The target is a DUF2007 domain-containing protein from unclassified Euryarchaeota, with this sequence: MTYYLLKPCRTATAFISTLKKARRFPLEEAAVTLKSSGFGITDLKVMLVVAGDPELTFYESGKILVKTDDEAAAKSAIDRVYGALGLSPPVEATAAA

Our binder is a nanobody, which starts out as: QWQLVESGGGLVQAGGSLRLSCTASGFTVSFYINAWYRQTAGNEREWVAFIDTYGIIEYAKSVKGRFTISRDNAKNTVYLQMNSLKPEDTAVYYCATIETGPERGPYKTYWGQGTPVTVSS

Computed backbone of the complex, before any changes:
Amino acid sequence: MTYYLLKPCRTATAFISTLKKARRFPLEEAAVTLKSSGFGITDLKVMLVVAGDPELTFYESGKILVKTDDEAAAKSAIDRVYGALGLSPPVEATAAA
Amino acid sequence: QWQLVESGGGLVQAGGSLRLSCTASGFTVSFYINAWYRQTAGNEREWVAFIDTYGIIEYAKSVKGRFTISRDNAKNTVYLQMNSLKPEDTAVYYCATIETGPERGPYKTYWGQGTPVTVSS
């Protein structure tokens, strides 16, 4: 079962993921963890911008905004971020190896 | 010059409601991240809520379900509707606008002067 919902943003070319189970991610700690996993992070205090193509925005609630119209690319990018934070199983990352 | 002016603070009984307003001049609020913070004596400013340029709204866990942030673009004003107030909500409330800087550079935060809120038990 998926532990997040993915919806297209109605006002922009983007997707938004929302965790099904409420959680809080102190952004200072999340930034350290994501940087150690190789992500480029800009800390805006209220949110983190995760560098890339597509670019992501990470929120303390665990929501992620992904600037793309490609749903598969959005899912892949979201899974990498959640995986680095220890949320999703790493099934997709290791299945083809 | 960018200015933010908060209003709507005051004294209210526990369980009551207040609506804070933050009116901006010198810029358009919807082009930036708009946030509310609060500060109690002896502590750092605590994030309360924001609305970003994509319309994503986030709340601190302590206020989620009780507070609502909104924006009126015609009035260039950001609101914080505070319901079911508790004595723990007593603080000076600050409106903030967060300007995203050039690529990975430092971001700037612009603050109002604050509006005090006291919730009596």

The site is a set of target strands carrying Ile16, Met47, Tyr59 and Leu65, together with the neighbouring loops. The nanobody's CDR2 loop makes most of the starting contacts, with CDR1, CDR3 and the framework supplying the rest. We number residues sequentially along each chain, without an antibody numbering scheme. All structures and binding outcomes here come from computation, not measurement.

## Mutant 1: E58Q

We begin in CDR2, where Glu58 rests against target Tyr59 and hydrogen-bonds to target Ser61. E58Q is predicted to be harmful, and the parent sequence, our best design so far, stays. The mutant has no reliable pose, but glutamine is so close to glutamate in shape that the lost charge is the likely cause.

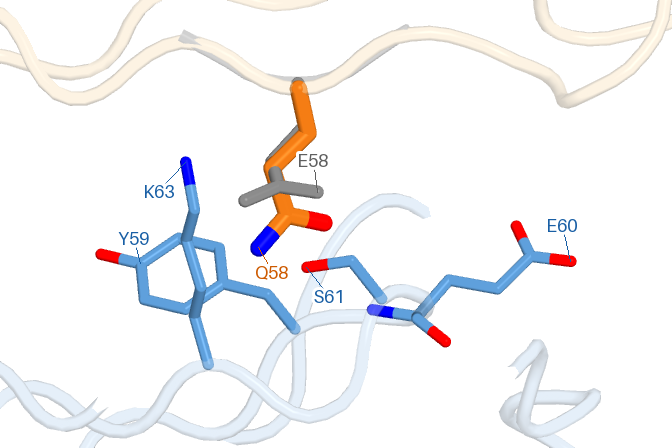
E58Q overlaid on the parent pose near target Tyr59, Ser61 and Lys63, with the old side chain gray, the new one orange and target residues blue. Throughout, dashed lines are the polar contacts of just the one model drawn; the text counts only contacts that most of the models share.

## Mutant 2: E58D and T109D

E58D shortens that same partner of target Tyr59 and Ser61, while T109D changes a CDR3 residue with no lasting contact. The pair is expected to reduce affinity, and its placement is uncertain. Aspartate may keep the charge yet lack the reach, although T109D could also be responsible.

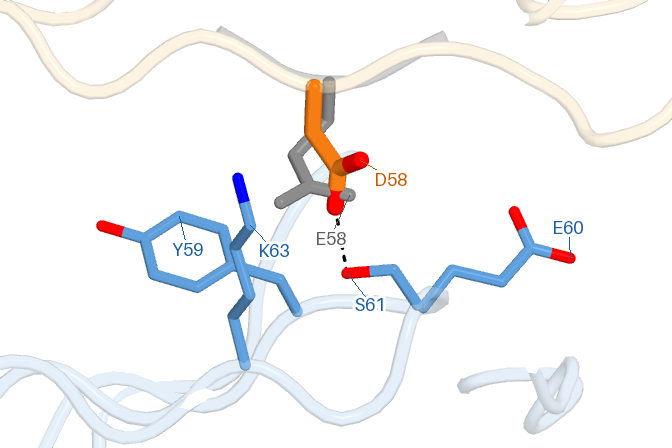
E58D beside target Tyr59, Ser61 and Lys63.

## Mutant 3: T100Y

Over in CDR3, T100Y replaces a threonine that only grazes target Leu44. This substitution is predicted to be very helpful, and the mutant becomes the parent sequence. Tyr100 lies against target Leu44 and Val49, and framework Trp47 gains contact with target Glu60. The large ring probably covers a hydrophobic patch that threonine can hardly reach.

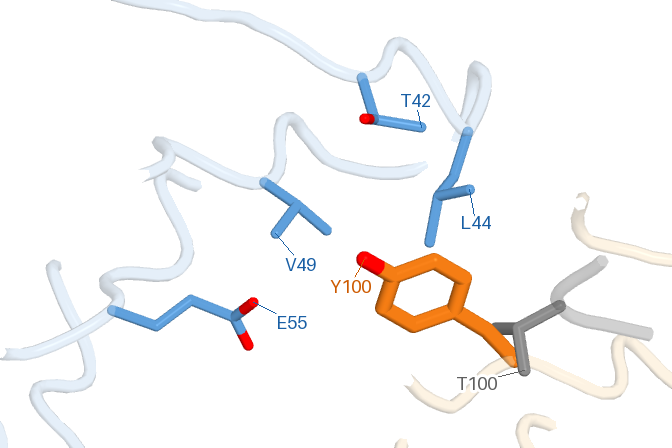
T100Y with target Thr42, Leu44, Val49 and Glu55.

## Mutant 4: I33V and Y54L

I33V trims the CDR1 residue touching target Met47. Y54L replaces a CDR2 ring that sits against target Ala12, Leu65 and Lys67. Together they are expected to reduce affinity sharply, so neither is kept. No dependable pose emerges. Both side chains shrink, which may loosen the packing, but we cannot divide the blame.

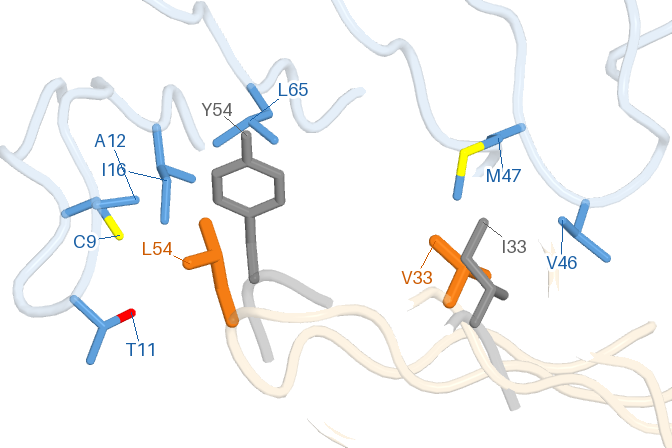
Y54L and I33V with target residues including Ala12, Met47 and Leu65.

## Mutant 5: F31D and Y54F

Y54F removes the hydroxyl from the ring beside target Ala12, Leu65 and Lys67, and F31D alters a CDR1 residue without a stable contact. The combination is predicted to be harmless but offers no gain, so the parent sequence stands. Phe54 keeps those neighbours and also meets target Cys9, while Asp31 stays unengaged. This suggests that the ring matters more than its hydroxyl.

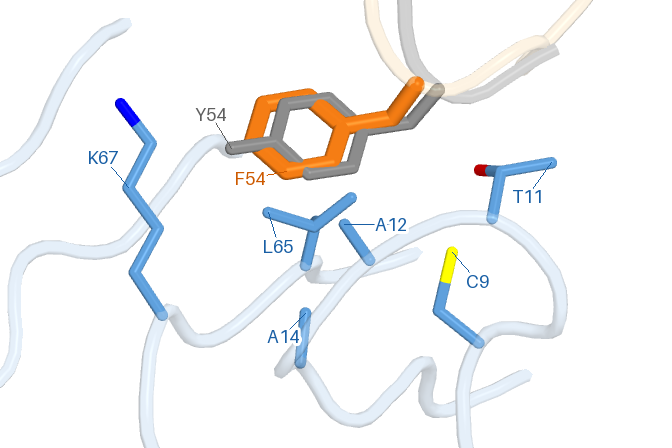
Y54F among target Cys9, Ala12, Leu65 and Lys67.

## Mutant 6: G101S

Gly101 in CDR3 has no regular partner on the target. G101S is expected to leave affinity about the same and is not carried forward. Serine finds no partner either, which probably explains the indifference.

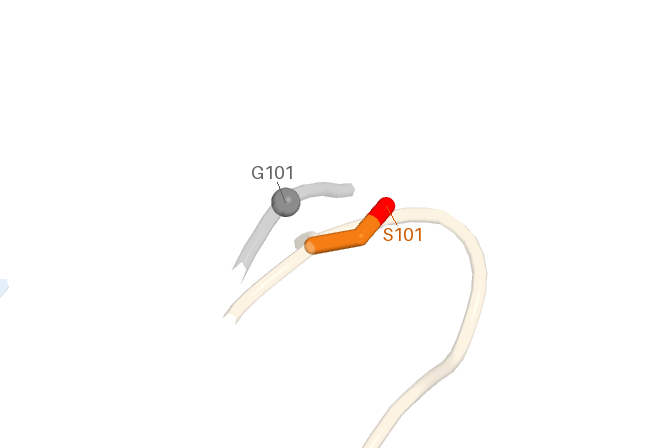
G101S, with no target residue near enough to draw.

## Mutant 7: Y54K

What about lysine in place of the tyrosine facing target Ala12, Leu65 and Lys67? Y54K is predicted to be very harmful, and here one substitution is responsible. Without a trustworthy pose we can only infer why: lysine gives up the flat packing surface and may bring a positive charge close to target Lys67.

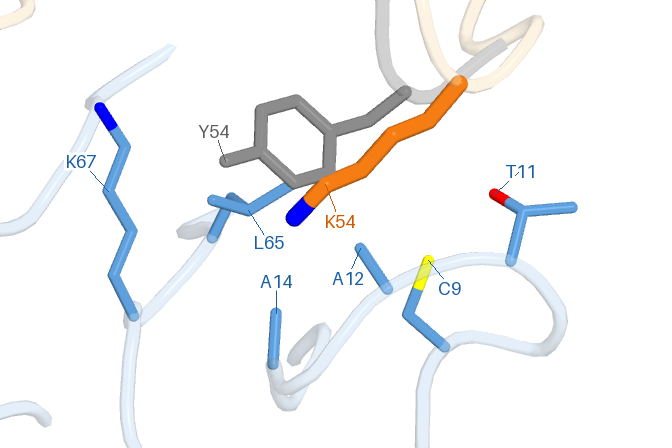
Y54K overlaid on the parent pose near target Ala12, Leu65 and Lys67.

## Mutant 8: Y54W and E58Q

Y54W enlarges the ring against target Ala12, Leu65 and Lys67. E58Q neutralizes a glutamate that, in this parent sequence, touches target Tyr59, hydrogen-bonds to the side chain and backbone of target Ser61, and forms a salt bridge with target Lys63. A large drop in affinity is expected, and the mutant cannot be placed with confidence. Glutamine cannot form that salt bridge, and the bulk of tryptophan may add to the cost.

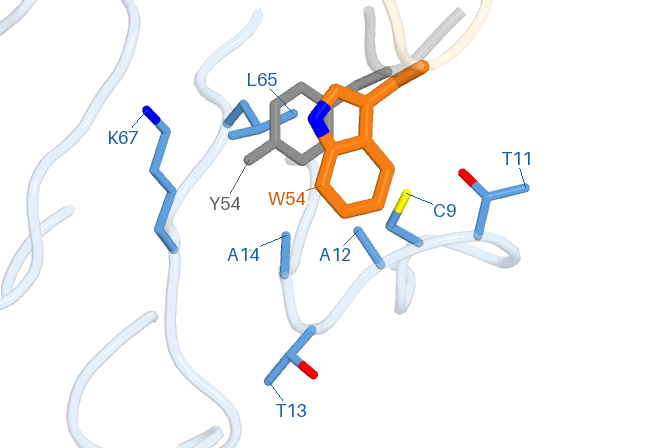
Y54W overlaid on the parent pose near target Cys9, Ala12, Leu65 and Lys67.

## Mutant 9: T53Q and P106S

Neither Thr53 in CDR2 nor Pro106 in CDR3 holds a steady contact. T53Q with P106S is expected to enhance affinity, and both enter the parent sequence.

Gln53 brushes target Thr11, Ser106 remains free, and binder Tyr54 gains a hydrogen bond to target Lys67. Meanwhile, binder Tyr37 and Ile98 lose contact with target Val46, as does binder Trp47 with target Glu60. A small resettling of the interface may help, but these mixed changes give no clear explanation.

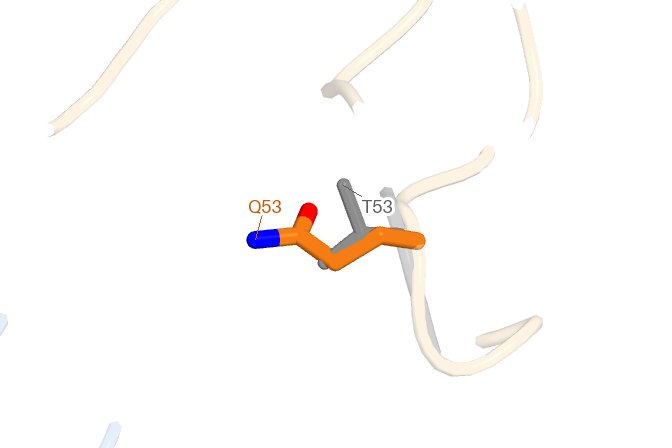
T53Q, with no target residue within drawing distance.

## Mutant 10: P102V and Y107H

Within CDR3, P102V changes a residue with no persistent contact, and Y107H changes one leaning on target Leu44. This mutant is predicted to be harmless, with no advantage, so we keep the parent sequence. Val102 is unengaged and His107 still meets target Leu44. A smaller flat ring apparently suffices.

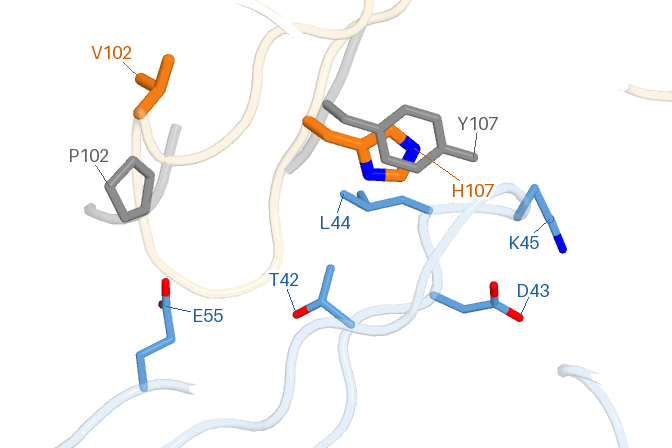
Y107H and P102V with target residues including Thr42, Leu44 and Lys45.

## Mutant 11: G55D and G105P

Now take two glycines: Gly55 in CDR2 has no steady partner, and Gly105 in CDR3 just skims target Thr42. G55D with G105P is predicted to be helpful, and both join the parent sequence. Asp55 lightly touches target Thr11, and Pro105 still only skims target Thr42, so contacts explain little. Replacing flexible glycines may steady the loops, though neither substitution can be credited alone.

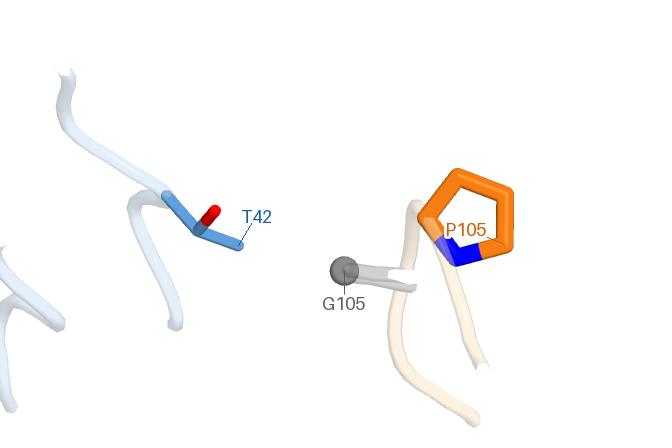
G105P beside target Thr42.

## Mutant 12: Y54R and Y59T

Binder Tyr54 now nestles among target Cys9, Ala12, Leu65 and Lys67, hydrogen-bonding to the last. The binder's own Tyr59 makes a backbone hydrogen bond with target Arg24. Y54R with Y59T is expected to reduce affinity greatly, and no convincing pose appears. As with lysine, a positive side chain near target Lys67 is a plausible cause, though Y59T may contribute.

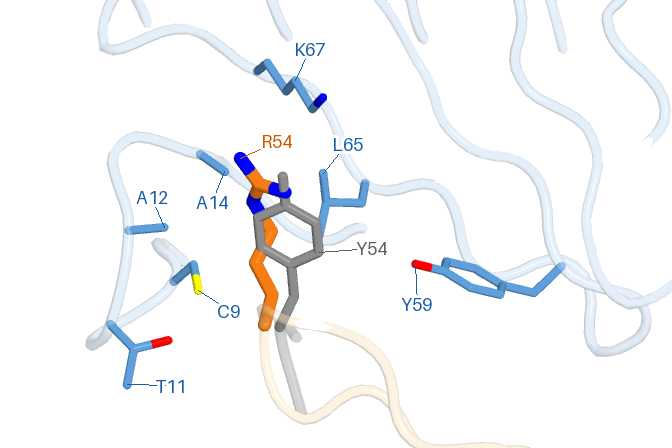
Y54R with target Cys9, Ala12, Leu65 and Lys67.

## Mutant 13: Y107L

Y107L exchanges the CDR3 ring on target Leu44 for a branched aliphatic side chain. It is predicted to be harmful and is set aside. Leu107 still contacts target Leu44, so a lost partner is not the explanation. Since histidine is tolerated here, a flat ring may fit this surface better.

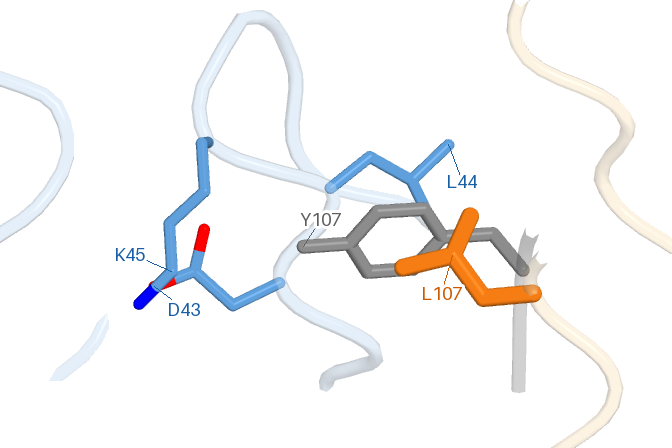
Y107L beside target Asp43, Leu44 and Lys45.

## Mutant 14: D52W and E58V

Binder Asp52 hydrogen-bonds to target Tyr59, while binder Glu58 rests on that tyrosine and bonds to target Ser61. Making both hydrophobic, with D52W and E58V, is predicted to be very harmful. The nanobody adopts a different pose, with Trp52 against target Val46, Met47 and Tyr59, and Val58 against target Lys45. The new packing seems a poor exchange for hydrogen bonds that orient CDR2.

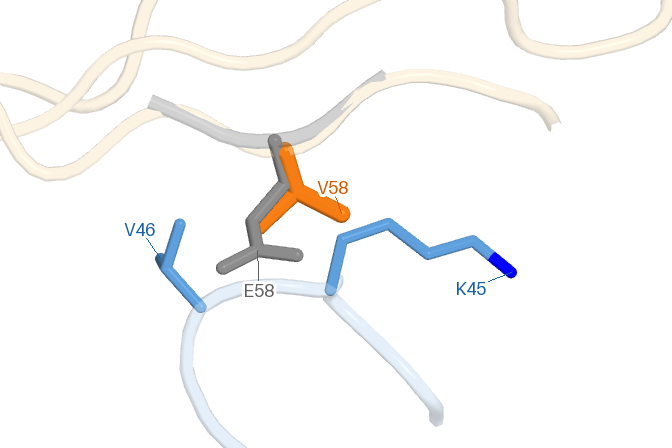
E58V near target Lys45 and Val46, with the parent binder overlaid on the new pose.

## Mutant 15: E58Q

We return to E58Q alone, in the current parent sequence, where Glu58 touches target Tyr59 and bonds to both backbone and side chain of target Ser61. The substitution is expected to reduce affinity severely. Yet Gln58 retains all those contacts, so they cannot account for the loss. Charge is the likelier reason, perhaps through attraction to nearby target Lys63.

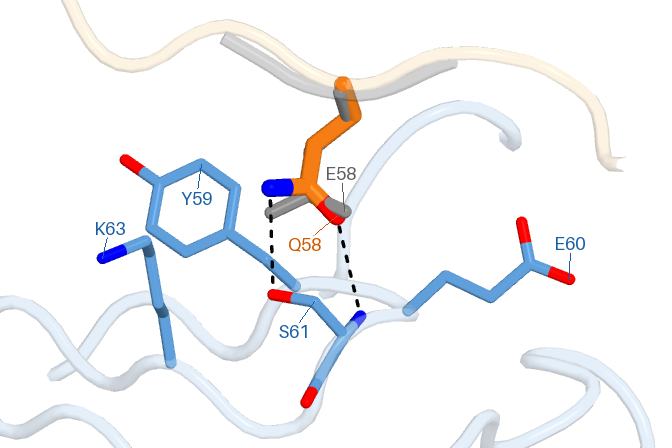
E58Q with target Tyr59, Glu60, Ser61 and Lys63.

## Mutant 16: Y54H and I56Y

Y54H alters the ring among target Cys9, Ala12, Leu65 and Lys67. I56Y enlarges the CDR2 residue lying on target Ile16, Tyr59 and Leu65. The pair is predicted to be highly harmful, and its pose is unresolved. Histidine may be too small and polar here, tyrosine may crowd the strands, or both.

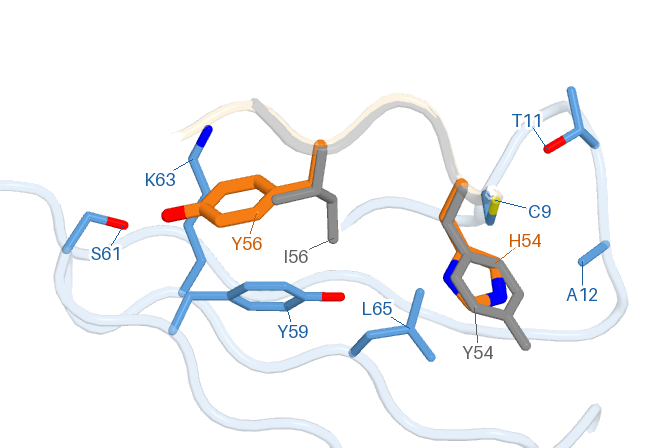
Y54H and I56Y overlaid on the parent pose near target Ala12, Tyr59 and Leu65.

## Mutant 17: Y54W and Y107G

Y54W replaces the tyrosine contacting target Cys9, Ala12, Leu65 and Lys67, while Y107G removes the side chain on target Leu44. This mutant is expected to reduce affinity, and the parent sequence stays.

Trp54 keeps target Ala12, Leu65 and Lys67 as neighbours but loses target Cys9 and the hydrogen bond. Binder Ile56 parts from target Leu65, and Gly107 scarcely reaches target Leu44. The larger ring may displace CDR2 while glycine thins the CDR3 packing, and either could explain the result.

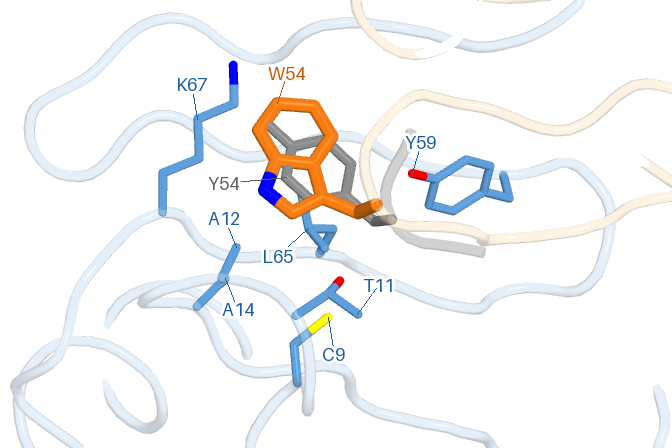
Y54W among target Cys9, Ala12, Leu65 and Lys67.

## What this target wants

The best design overall is mutant 11, carrying T53Q, G55D, T100Y, G105P and P106S. Its interface is modelled with confidence, and it is predicted to bind far better than the start. Its sequence is: QWQLVESGGGLVQAGGSLRLSCTASGFTVSFYINAWYRQTAGNEREWVAFIDQYDIIEYAKSVKGRFTISRDNAKNTVYLQMNSLKPEDTAVYYCATIEYGPERPSYKTYWGQGTPVTVSS

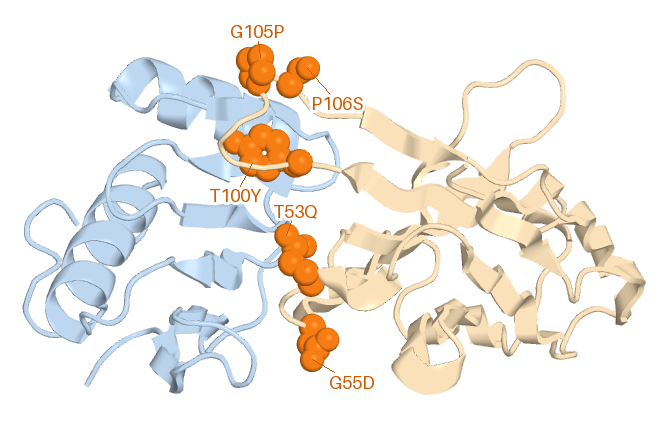
The whole final complex, with the target pale blue, the binder pale orange and side chains that differ from the start as orange spheres.

In CDR2, the predictions favor glutamate at binder position 58, facing target Ser61 and Lys63, and tyrosine or phenylalanine at 54, against target Ala12, Leu65 and Lys67. In CDR3, they favor tyrosine at 100, covering target Leu44 and Val49, and a flat ring such as tyrosine or histidine at 107. The substitutions at 53 and 106, and at 55 and 105, are supported only as pairs.

Binder Ile33, Trp47, Phe50 and Ile56 supply further hydrophobic packing, and Asp52 hydrogen-bonds to target Tyr59, though none of these is tested alone.

The predictions argue most directly against neutralizing binder Glu58, or putting lysine at 54 or leucine at 107. Paired substitutions also counsel caution with aspartate or valine at 58, and with leucine, arginine, histidine or tryptophan at 54. In short, they favor well-sized rings on the hydrophobic patches and a negative charge with enough reach beside target Ser61.